# Nanobody variants against a bacterial DUF3024 domain-containing protein

Target, a DUF3024 domain-containing protein: MTDRSTPFCGAGLFMGQRDRILEGLETLCQAHDVVVEKRGRGYSLLSRRTGAPVARLRPTDDPEKVQVLWWNGERWKDPGPFGRLTMPVDQAVEYIASEPAFWIHV

Starting nanobody, numbered sequentially: QLQLVESGGGLVQAGGSLRLSCTASGSVAAMGWFRQGPGKEREFVASILWKFGSTYYVDSVKGRFTISRDNAKNTLYLQMNSLKSEDTAVYYCAAKPTLSINSPTHWGKGTRVTVSS

In silico complex, binder last:
């Protein structure tokens, strides 16, 4: 029990401003019992129950898209051989929810 | 058994265009193109998520190459414009049936692209 993070994906506000990534993550928080940790320019999703890493979302230079990262046991990485996995925020949420690889540590 | 059949490689002058195709024999979740130039390691070129249509490109091809798909034909395309000599490589189609880390990546046999100066 080493870290503290904001326990909810909230109403999509961070320090009084809208945050499209947090807004998109609300569905995962409601459906899967995860918490969000703000780290650097992105957000890490962790299991609330176990603290296990699930996924990480980083902003890209396209404000409508995020880079999606997966925990490989040592670091956050793209989950396959296809380079950076970037997609619209809503699609990233659907992908994380439906892809078993994000949940193997939980 | 998922099979990938590439076509469209050939010899082309610098500045020219070429279109690669890859037909998959079964269901895919993502497909992409990789290439291996002379004396180099295989490198990622472009990818597309099949369900969502989201694309990603390596920086060196942005604005010149376009990846696309035709769901009805289960076929992946790479439109290559403004070709340069450094684009010379064997181009490989790759696919994953699911995005699971346990899903193996399937590879085509490759198609050669040669860009003459």
């Amino acid at each position: 029990m080493t870290d503290r993070s904001t326990p909810f994906c909230g109403a999509g506000l961070f320090m009084g401003q809208r945050d499209r990534i947090l807004e998109g993550l609300e569905t995962l928080c409601q459906a899967h019992d995860v918490v969000v940790e703000k780290r650097g320019r992105g957000y890490s999703l962790l299991s609330r129950r176990t603290g296990a890493p699930v996924a990480r979302l980083r902003p890209t230079d396209d404000p409508e898209k995020v880079q999606v990262l997966w925990w490989n046991g040592e670091r956050w990485k793209d989950p396959g051989p296809f380079g950076r996995l970037t997609m619209p925020v809503d699609q990233a949420v659907e992908y994380i929810a439906s892809e078993p690889a994000f949940w193997i540590h939980v | 058994q998922l099979q990938l059949v590439e076509s469209g490689g050939g010899l082309v002058q610098a500045g020219g265009s070429l279109r690669l195709s890859c037909t998959a024999s079964g269901s895919v979740a993502a497909m992409g193109w990789f290439r291996q130039g002379p004396g180099k390691e295989r490198e990622f070129v472009a990818s597309i998520l099949w369900k969502f249509g989201s694309t990603y490109y390596v920086d060196s091809v942005k604005g010149r190459f376009t990846i696309s798909r035709d769901n009805a034909k289960n076929t992946l395309y790479l439109q290559m414009n403004s070709l340069k000599s450094e684009d010379t490589a064997v181009y490989y189609c790759a696919a994953k049936p699911t995005l699971s880390i346990n899903s193996p990546t399937h590879w085509g046999k490759g198609t050669r692209v040669t860009v003459s100066s």

All structures and outcomes described here were computed, not measured.

## Variant 1

According to the model, Gly32Pro in the binder likely diminished binding severely. Gly32 had only grazed target Phe82, and with proline no reliable complex was predicted. Proline adds bulk and restricts the backbone, either of which may have been disruptive. The starting design remained the incumbent.

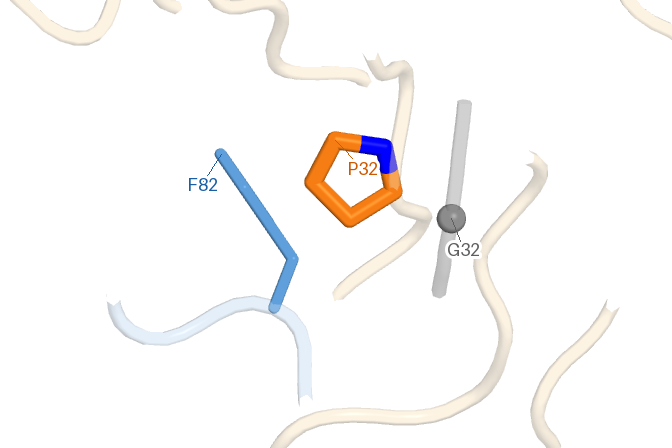
Gly32Pro beside target Phe82, with the old side chain in gray, the new in orange and the target in blue. Here and below, any dashes link polar atoms that lie close in one sampled model; the description keeps to bonds found in a majority of the models.

## Variant 2

The Ala30Ile/Ala94Ile/Lys96Ser mutant was predicted to bind more avidly than the incumbent, and replaced it. All three positions touched target Phe82 before and after, although binder Phe34 lost that contact. A larger aliphatic group may have enclosed the ring better, but no single mutation could be credited.

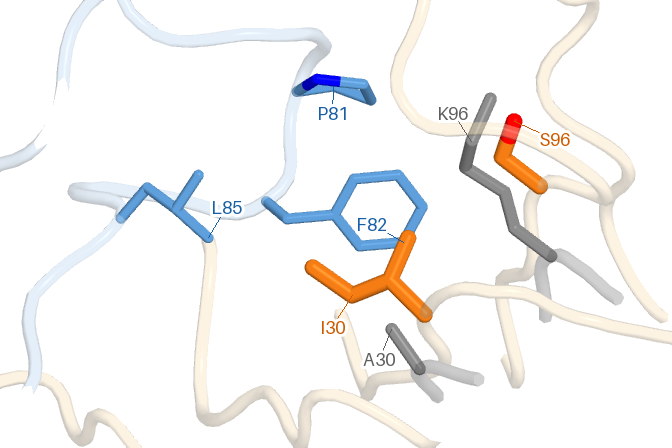
Lys96Ser and Ala30Ile near target Pro81, Phe82 and Leu85.

## Variant 3

The computed consequence of Tyr56Gln was essentially preserved binding. Tyrosine had rested against target Gly83 and Arg84, whereas glutamine hydrogen-bonded to the backbone of target Thr86. The polar contact apparently offset the lost packing, and the incumbent was retained.

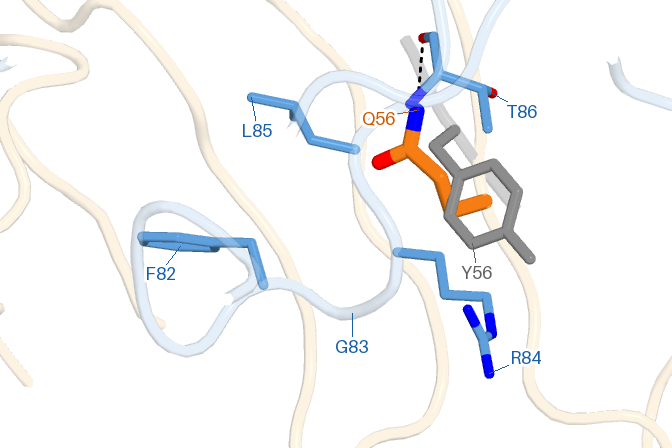
Tyr56Gln alongside target Gly83, Arg84 and Thr86.

## Variant 4

With Phe52Arg/Ile101Leu/Thr105Met, the complex was expected to be less stable than the incumbent's. Arg52 formed a salt bridge with target Glu94 but gave up target Tyr95. Leu101 kept target Trp70 while exchanging Asn72 for Gly80. Met105 reached target Phe82 as well as Pro81, which binder Phe34 no longer touched. The new charge pair may have been too little compensation for altered packing.

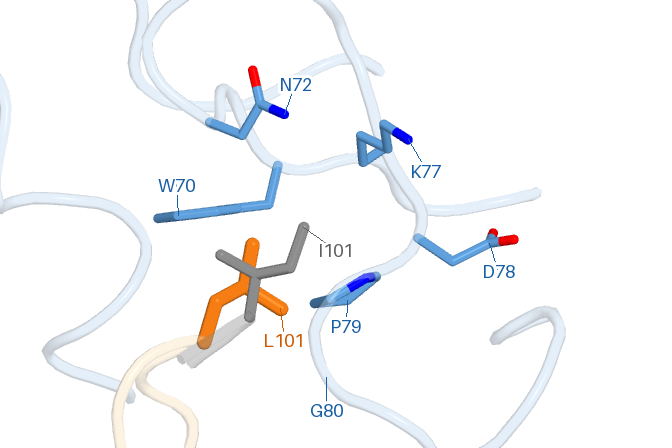
Ile101Leu near target Trp70, Asn72 and Gly80.

## Variant 5

The Ile30Met/Phe52Trp/Ser54Gly substitutions reduced predicted affinity. Met30 added target Leu85 to its Phe82 contact, and the ring at binder position 52 moved from target Glu94 and Tyr95 to Met87, Pro88 and Gln91. Gly54, lacking a hydroxyl, lost serine's hydrogen bond to target Gln91, a plausible contributor to the decline.

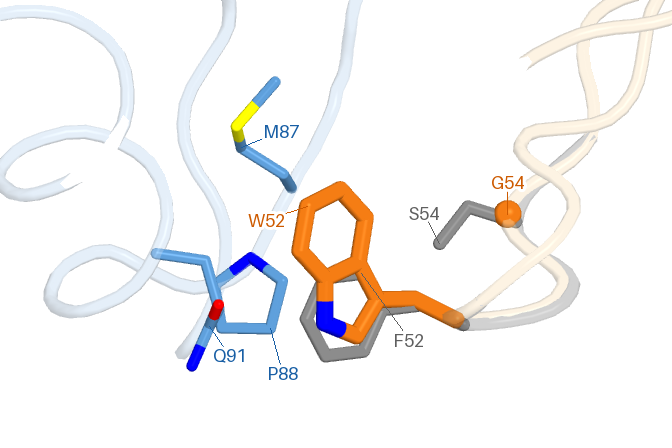
Phe52Trp and Ser54Gly near target Met87, Pro88 and Gln91, with the old binder superimposed on the new pose.

## Variant 6

Ser96Lys/Ser103Gly/Thr105Val made the nanobody a tighter binder in the model, and this variant became the incumbent. The restored Lys96 still touched target Phe82, position 103 still had no consistent partner, and binder Phe52 gained target Met87. Val105 kept the contact with target Pro81 while replacing a hydroxyl with a methyl, which may have suited that nonpolar ring.

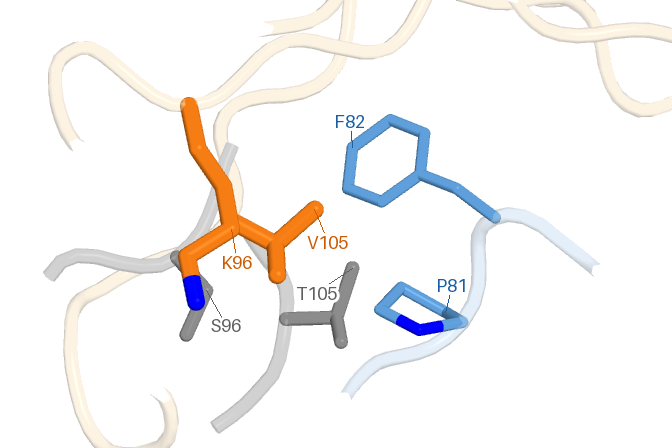
Thr105Val and Ser96Lys beside target Pro81 and Phe82.

## Variant 7

From what the model indicated, Asn102Thr likely enhanced binding, and it was carried forward. Asparagine had brushed target Ala101, while threonine made no lasting contact, so the contacts did not explain the gain.

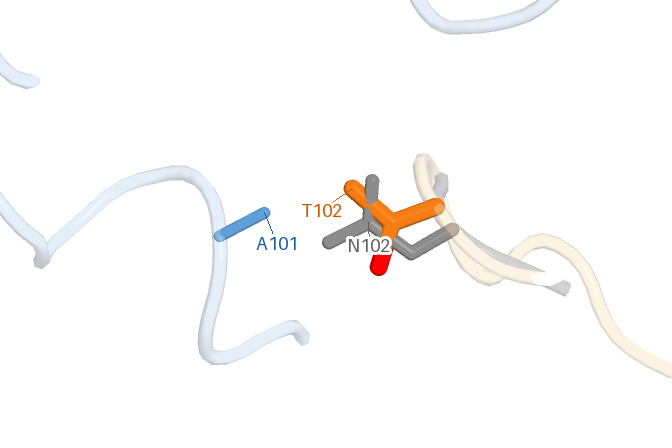
Asn102Thr near target Ala101.

## Variant 8

The Ser47Pro/Ile101Tyr mutant was expected to bind less avidly than the incumbent. Proline removed the hydrogen bond from Ser47 to the backbone of target Phe82. Ile101 had contacted target Trp70, Pro79, Glu99, Ala101 and Phe102, with a backbone hydrogen bond to Glu99; tyrosine met only target Trp70 and Asn72.

The binder shifted, gaining a salt bridge from its Lys51 to target Glu94 but losing contacts with target Thr86, Met87 and Pro88. Either mutation could have caused the movement.

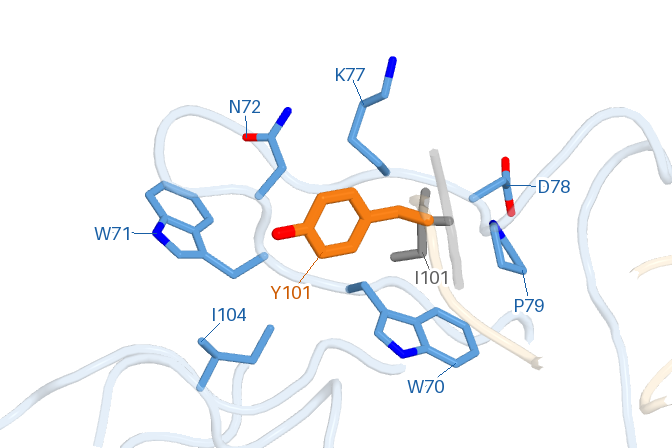
Ile101Tyr near target Trp70, Asn72 and Pro79, with the old binder superimposed on the new pose.

## Variant 9

The predicted consequence of Ser100Leu was greatly weakened binding. Serine had skimmed target Glu99, and leucine made only glancing contact with it and target Pro100. Binder Phe52 also lost target Met87. A poorly buried hydrophobic group beside a carboxylate may have been unfavorable, although these small changes hardly explained so large a loss.

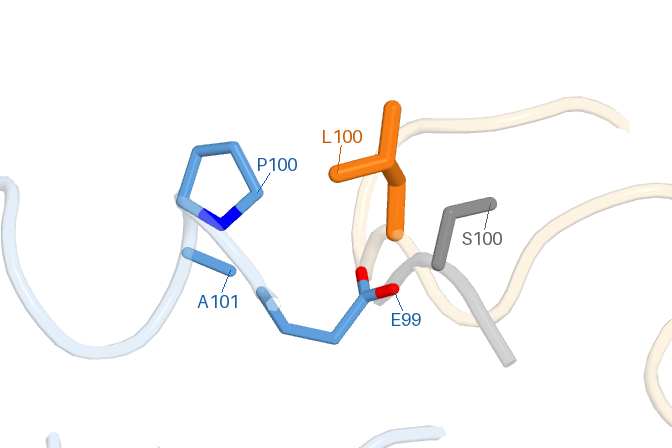
Ser100Leu beside target Glu99, Pro100 and Ala101.

## Variant 10

Once the binder acquired Ala95Met/Ser100Arg/Val105Tyr, the modelled complex was far less stable. Met95, like alanine, scarcely reached target Phe82, and Tyr105 kept target Pro81 but lost Phe82. Arg100 formed a salt bridge with target Glu99, yet binder Ile101 lost its backbone hydrogen bond to that residue. Contacts from binder Phe52 to target Met87 and binder Ser54 to target Thr86 also disappeared, suggesting that the added bulk disturbed the wider interface.

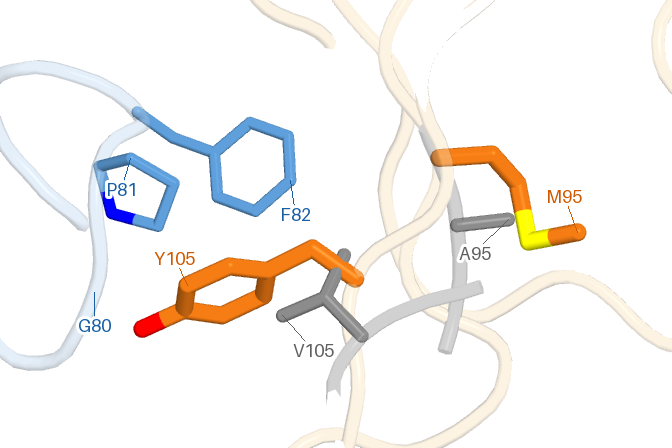
Val105Tyr and Ala95Met near target Gly80, Pro81 and Phe82.

## Variant 11

The Tyr56Asp/Leu99Gly/Ile101His substitutions sharply reduced predicted affinity, leaving no credible binding geometry. Tyr56 had covered target Gly83 and Arg84, Leu99 target Tyr95, and Ile101 the patch around target Trp70. Stripping hydrophobic surface from all these sites probably removed too much support.

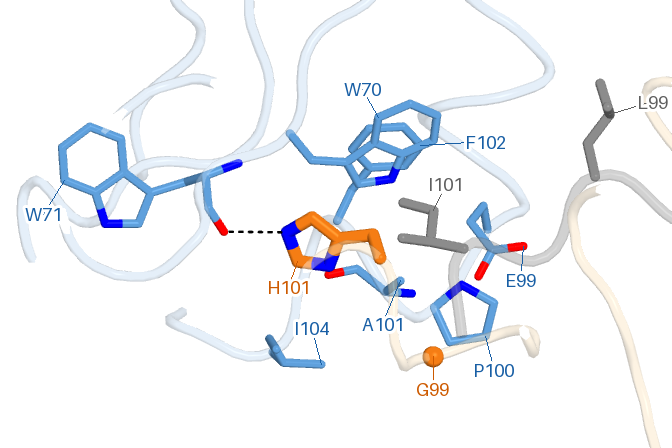
Ile101His and Leu99Gly with target Trp70, Glu99 and Phe102.

## Variant 12

Ile94Ala/Thr98Ser/Gly103Ser left the modelled binder neither appreciably tighter nor looser, and the incumbent stayed. Binder positions 98 and 103 had no persistent target contact before or after. Ala94 still touched target Phe82, and binder Phe34 regained that ring as binder Phe44 lost target Gly83, perhaps an even exchange.

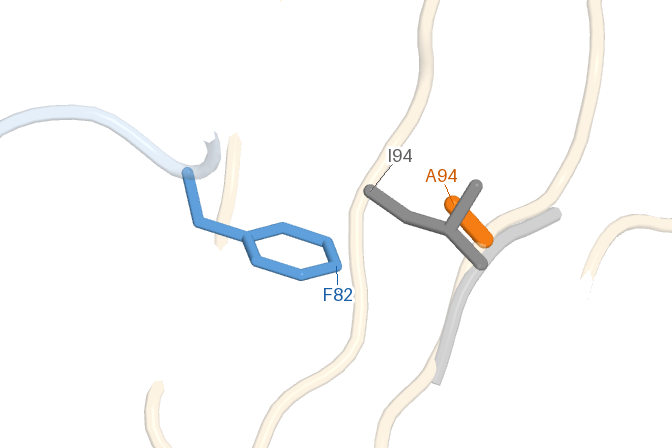
Ile94Ala beside target Phe82.

## Variant 13

By the model's account, Ser47Lys likely diminished binding drastically, and the binder could not be placed with confidence. Serine had lain against target Phe82 and hydrogen-bonded to its backbone. A long, charged lysine probably could not fit where the small hydroxyl had.

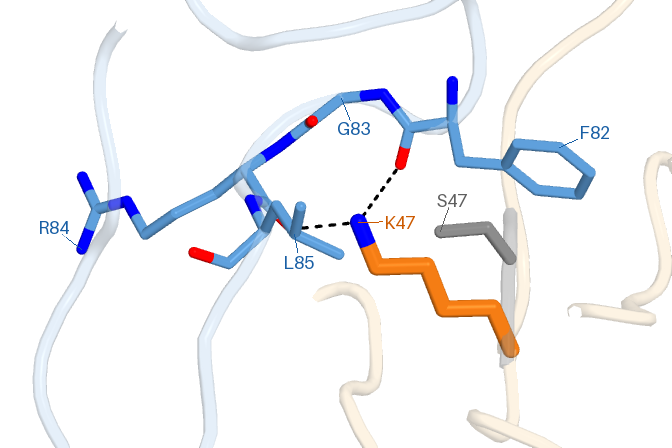
Ser47Lys near target Phe82, Gly83, Arg84 and Leu85.

## Variant 14

The Ser54Thr/Ile94Ala mutant was predicted to bind more avidly and became the incumbent. Thr54 kept the hydrogen bond to the backbone of target Thr86 and packed against target Lys65, where serine had made a hydrogen bond. Binder Lys51 gained a hydrogen bond to target Gln91. Ala94 repeated the contact exchange of the neutral variant 12, so threonine's extra methyl was the likelier source of the gain, though it was not tested alone.

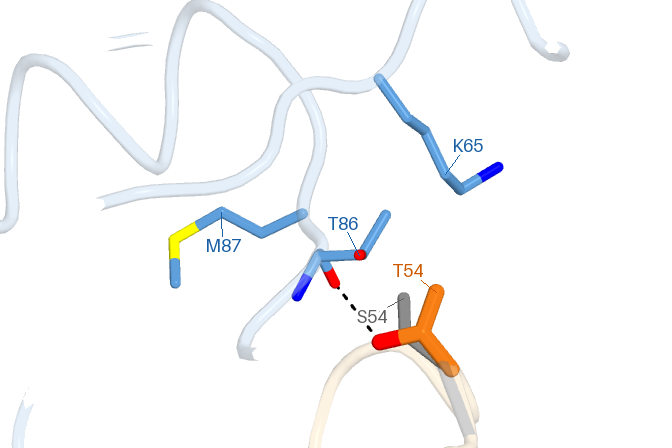
Ser54Thr beside target Lys65, Thr86 and Met87.

## Variant 15

The computed consequence of Gly32Leu/Leu49Ile/Phe52Tyr was much weaker binding. Leu32 pressed against target Phe82, while binder Ser47 lost its packing on that ring and binder Phe34 lost target Pro81. Ile49 retained target Leu85 but not Met87. Tyr52 gained a hydrogen bond to target Gln91 as binder Lys51 lost its own. Crowding at position 32 would also fit variant 1, but was not isolated here.

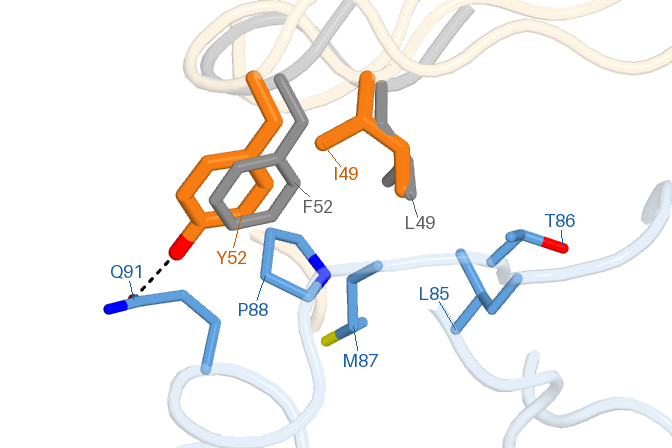
Phe52Tyr and Leu49Ile near target Leu85, Met87 and Gln91.

## Variant 16

With Leu49Val/Ile101Tyr, the complex was expected to be much less stable. The shorter Val49 lost target Met87 and only grazed Leu85 and Thr86. Tyr101 kept most of isoleucine's contacts but lost target Phe102. Binder Ser100 gained a hydrogen bond to target Glu99, while binder Lys51 lost its bond to target Gln91. Poorer hydrophobic fit at either mutated site could have been responsible.

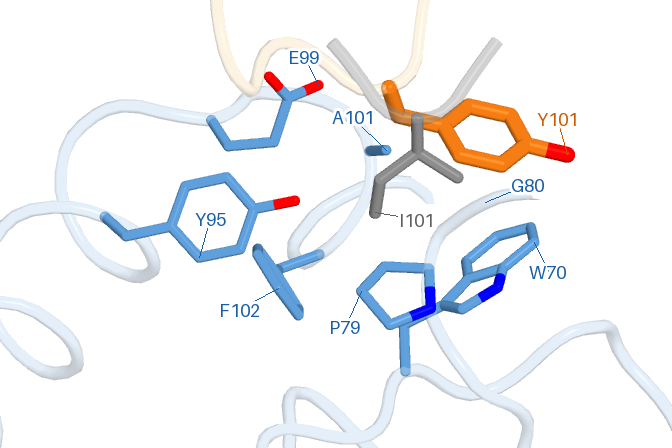
Ile101Tyr among target Trp70, Pro79, Glu99, Ala101 and Phe102.

## Variant 17

The Ala94Met/Ala95Lys/Ser100Arg substitutions greatly reduced predicted affinity. Met94 added target Pro81 to its Phe82 contact, Lys95 found no steady partner, and Arg100 paired with target Glu99 and touched Pro100. Meanwhile, binder Lys51, Phe52 and Val105 lost target Gln91, Met87 and Pro81, respectively. The larger side chains apparently cost more than the salt bridge returned.

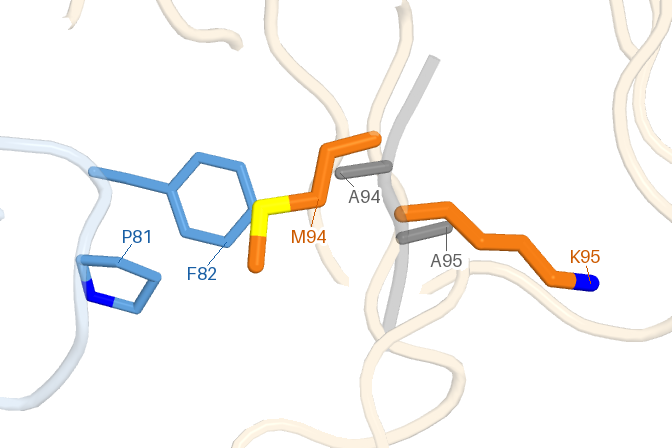
Ala94Met and Ala95Lys near target Pro81 and Phe82.

## What the target wants from a binder

Variant 14 was the best design, with predicted binding far better than that of the start. Its net mutations were Ala30Ile/Ser54Thr/Asn102Thr/Ser103Gly/Thr105Val.

Final sequence: QLQLVESGGGLVQAGGSLRLSCTASGSVAIMGWFRQGPGKEREFVASILWKFGTTYYVDSVKGRFTISRDNAKNTLYLQMNSLKSEDTAVYYCAAKPTLSITGPVHWGKGTRVTVSS

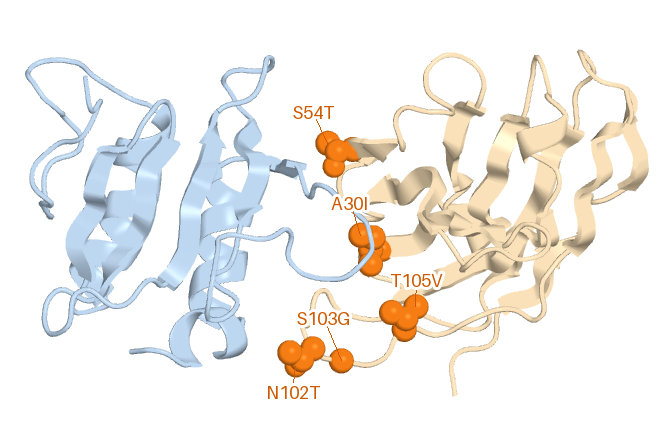
The final complex, with the target in pale blue, the binder in pale orange and side chains that differ from the start as orange spheres.

The predictions favored a largely nonpolar enclosure for target Phe82, built from binder Ile30, Phe34, Phe44, Ala94, Lys96 and Val105. Beside that ring, they favored keeping binder Gly32 and the small, hydrogen-bonding Ser47.

Around this center, the preferred binder placed Leu49 on target Leu85 and Met87, Phe52 on target Met87, Pro88 and Gln91, Leu99 on target Tyr95, and aliphatic Ile101 in the patch containing target Trp70 and Phe102. Threonine was favored at binder position 54, where it combined packing with a hydrogen bond, and at 102, for unclear reasons. Binder position 56 accepted tyrosine or glutamine.

In the binder, the predictions most clearly disfavored Pro32, Lys47 and Leu100. Combined mutations also argued, less directly, against Val49 or Ile49, Tyr101, bulky residues at 95, and salt bridges gained at the expense of existing packing and hydrogen bonds.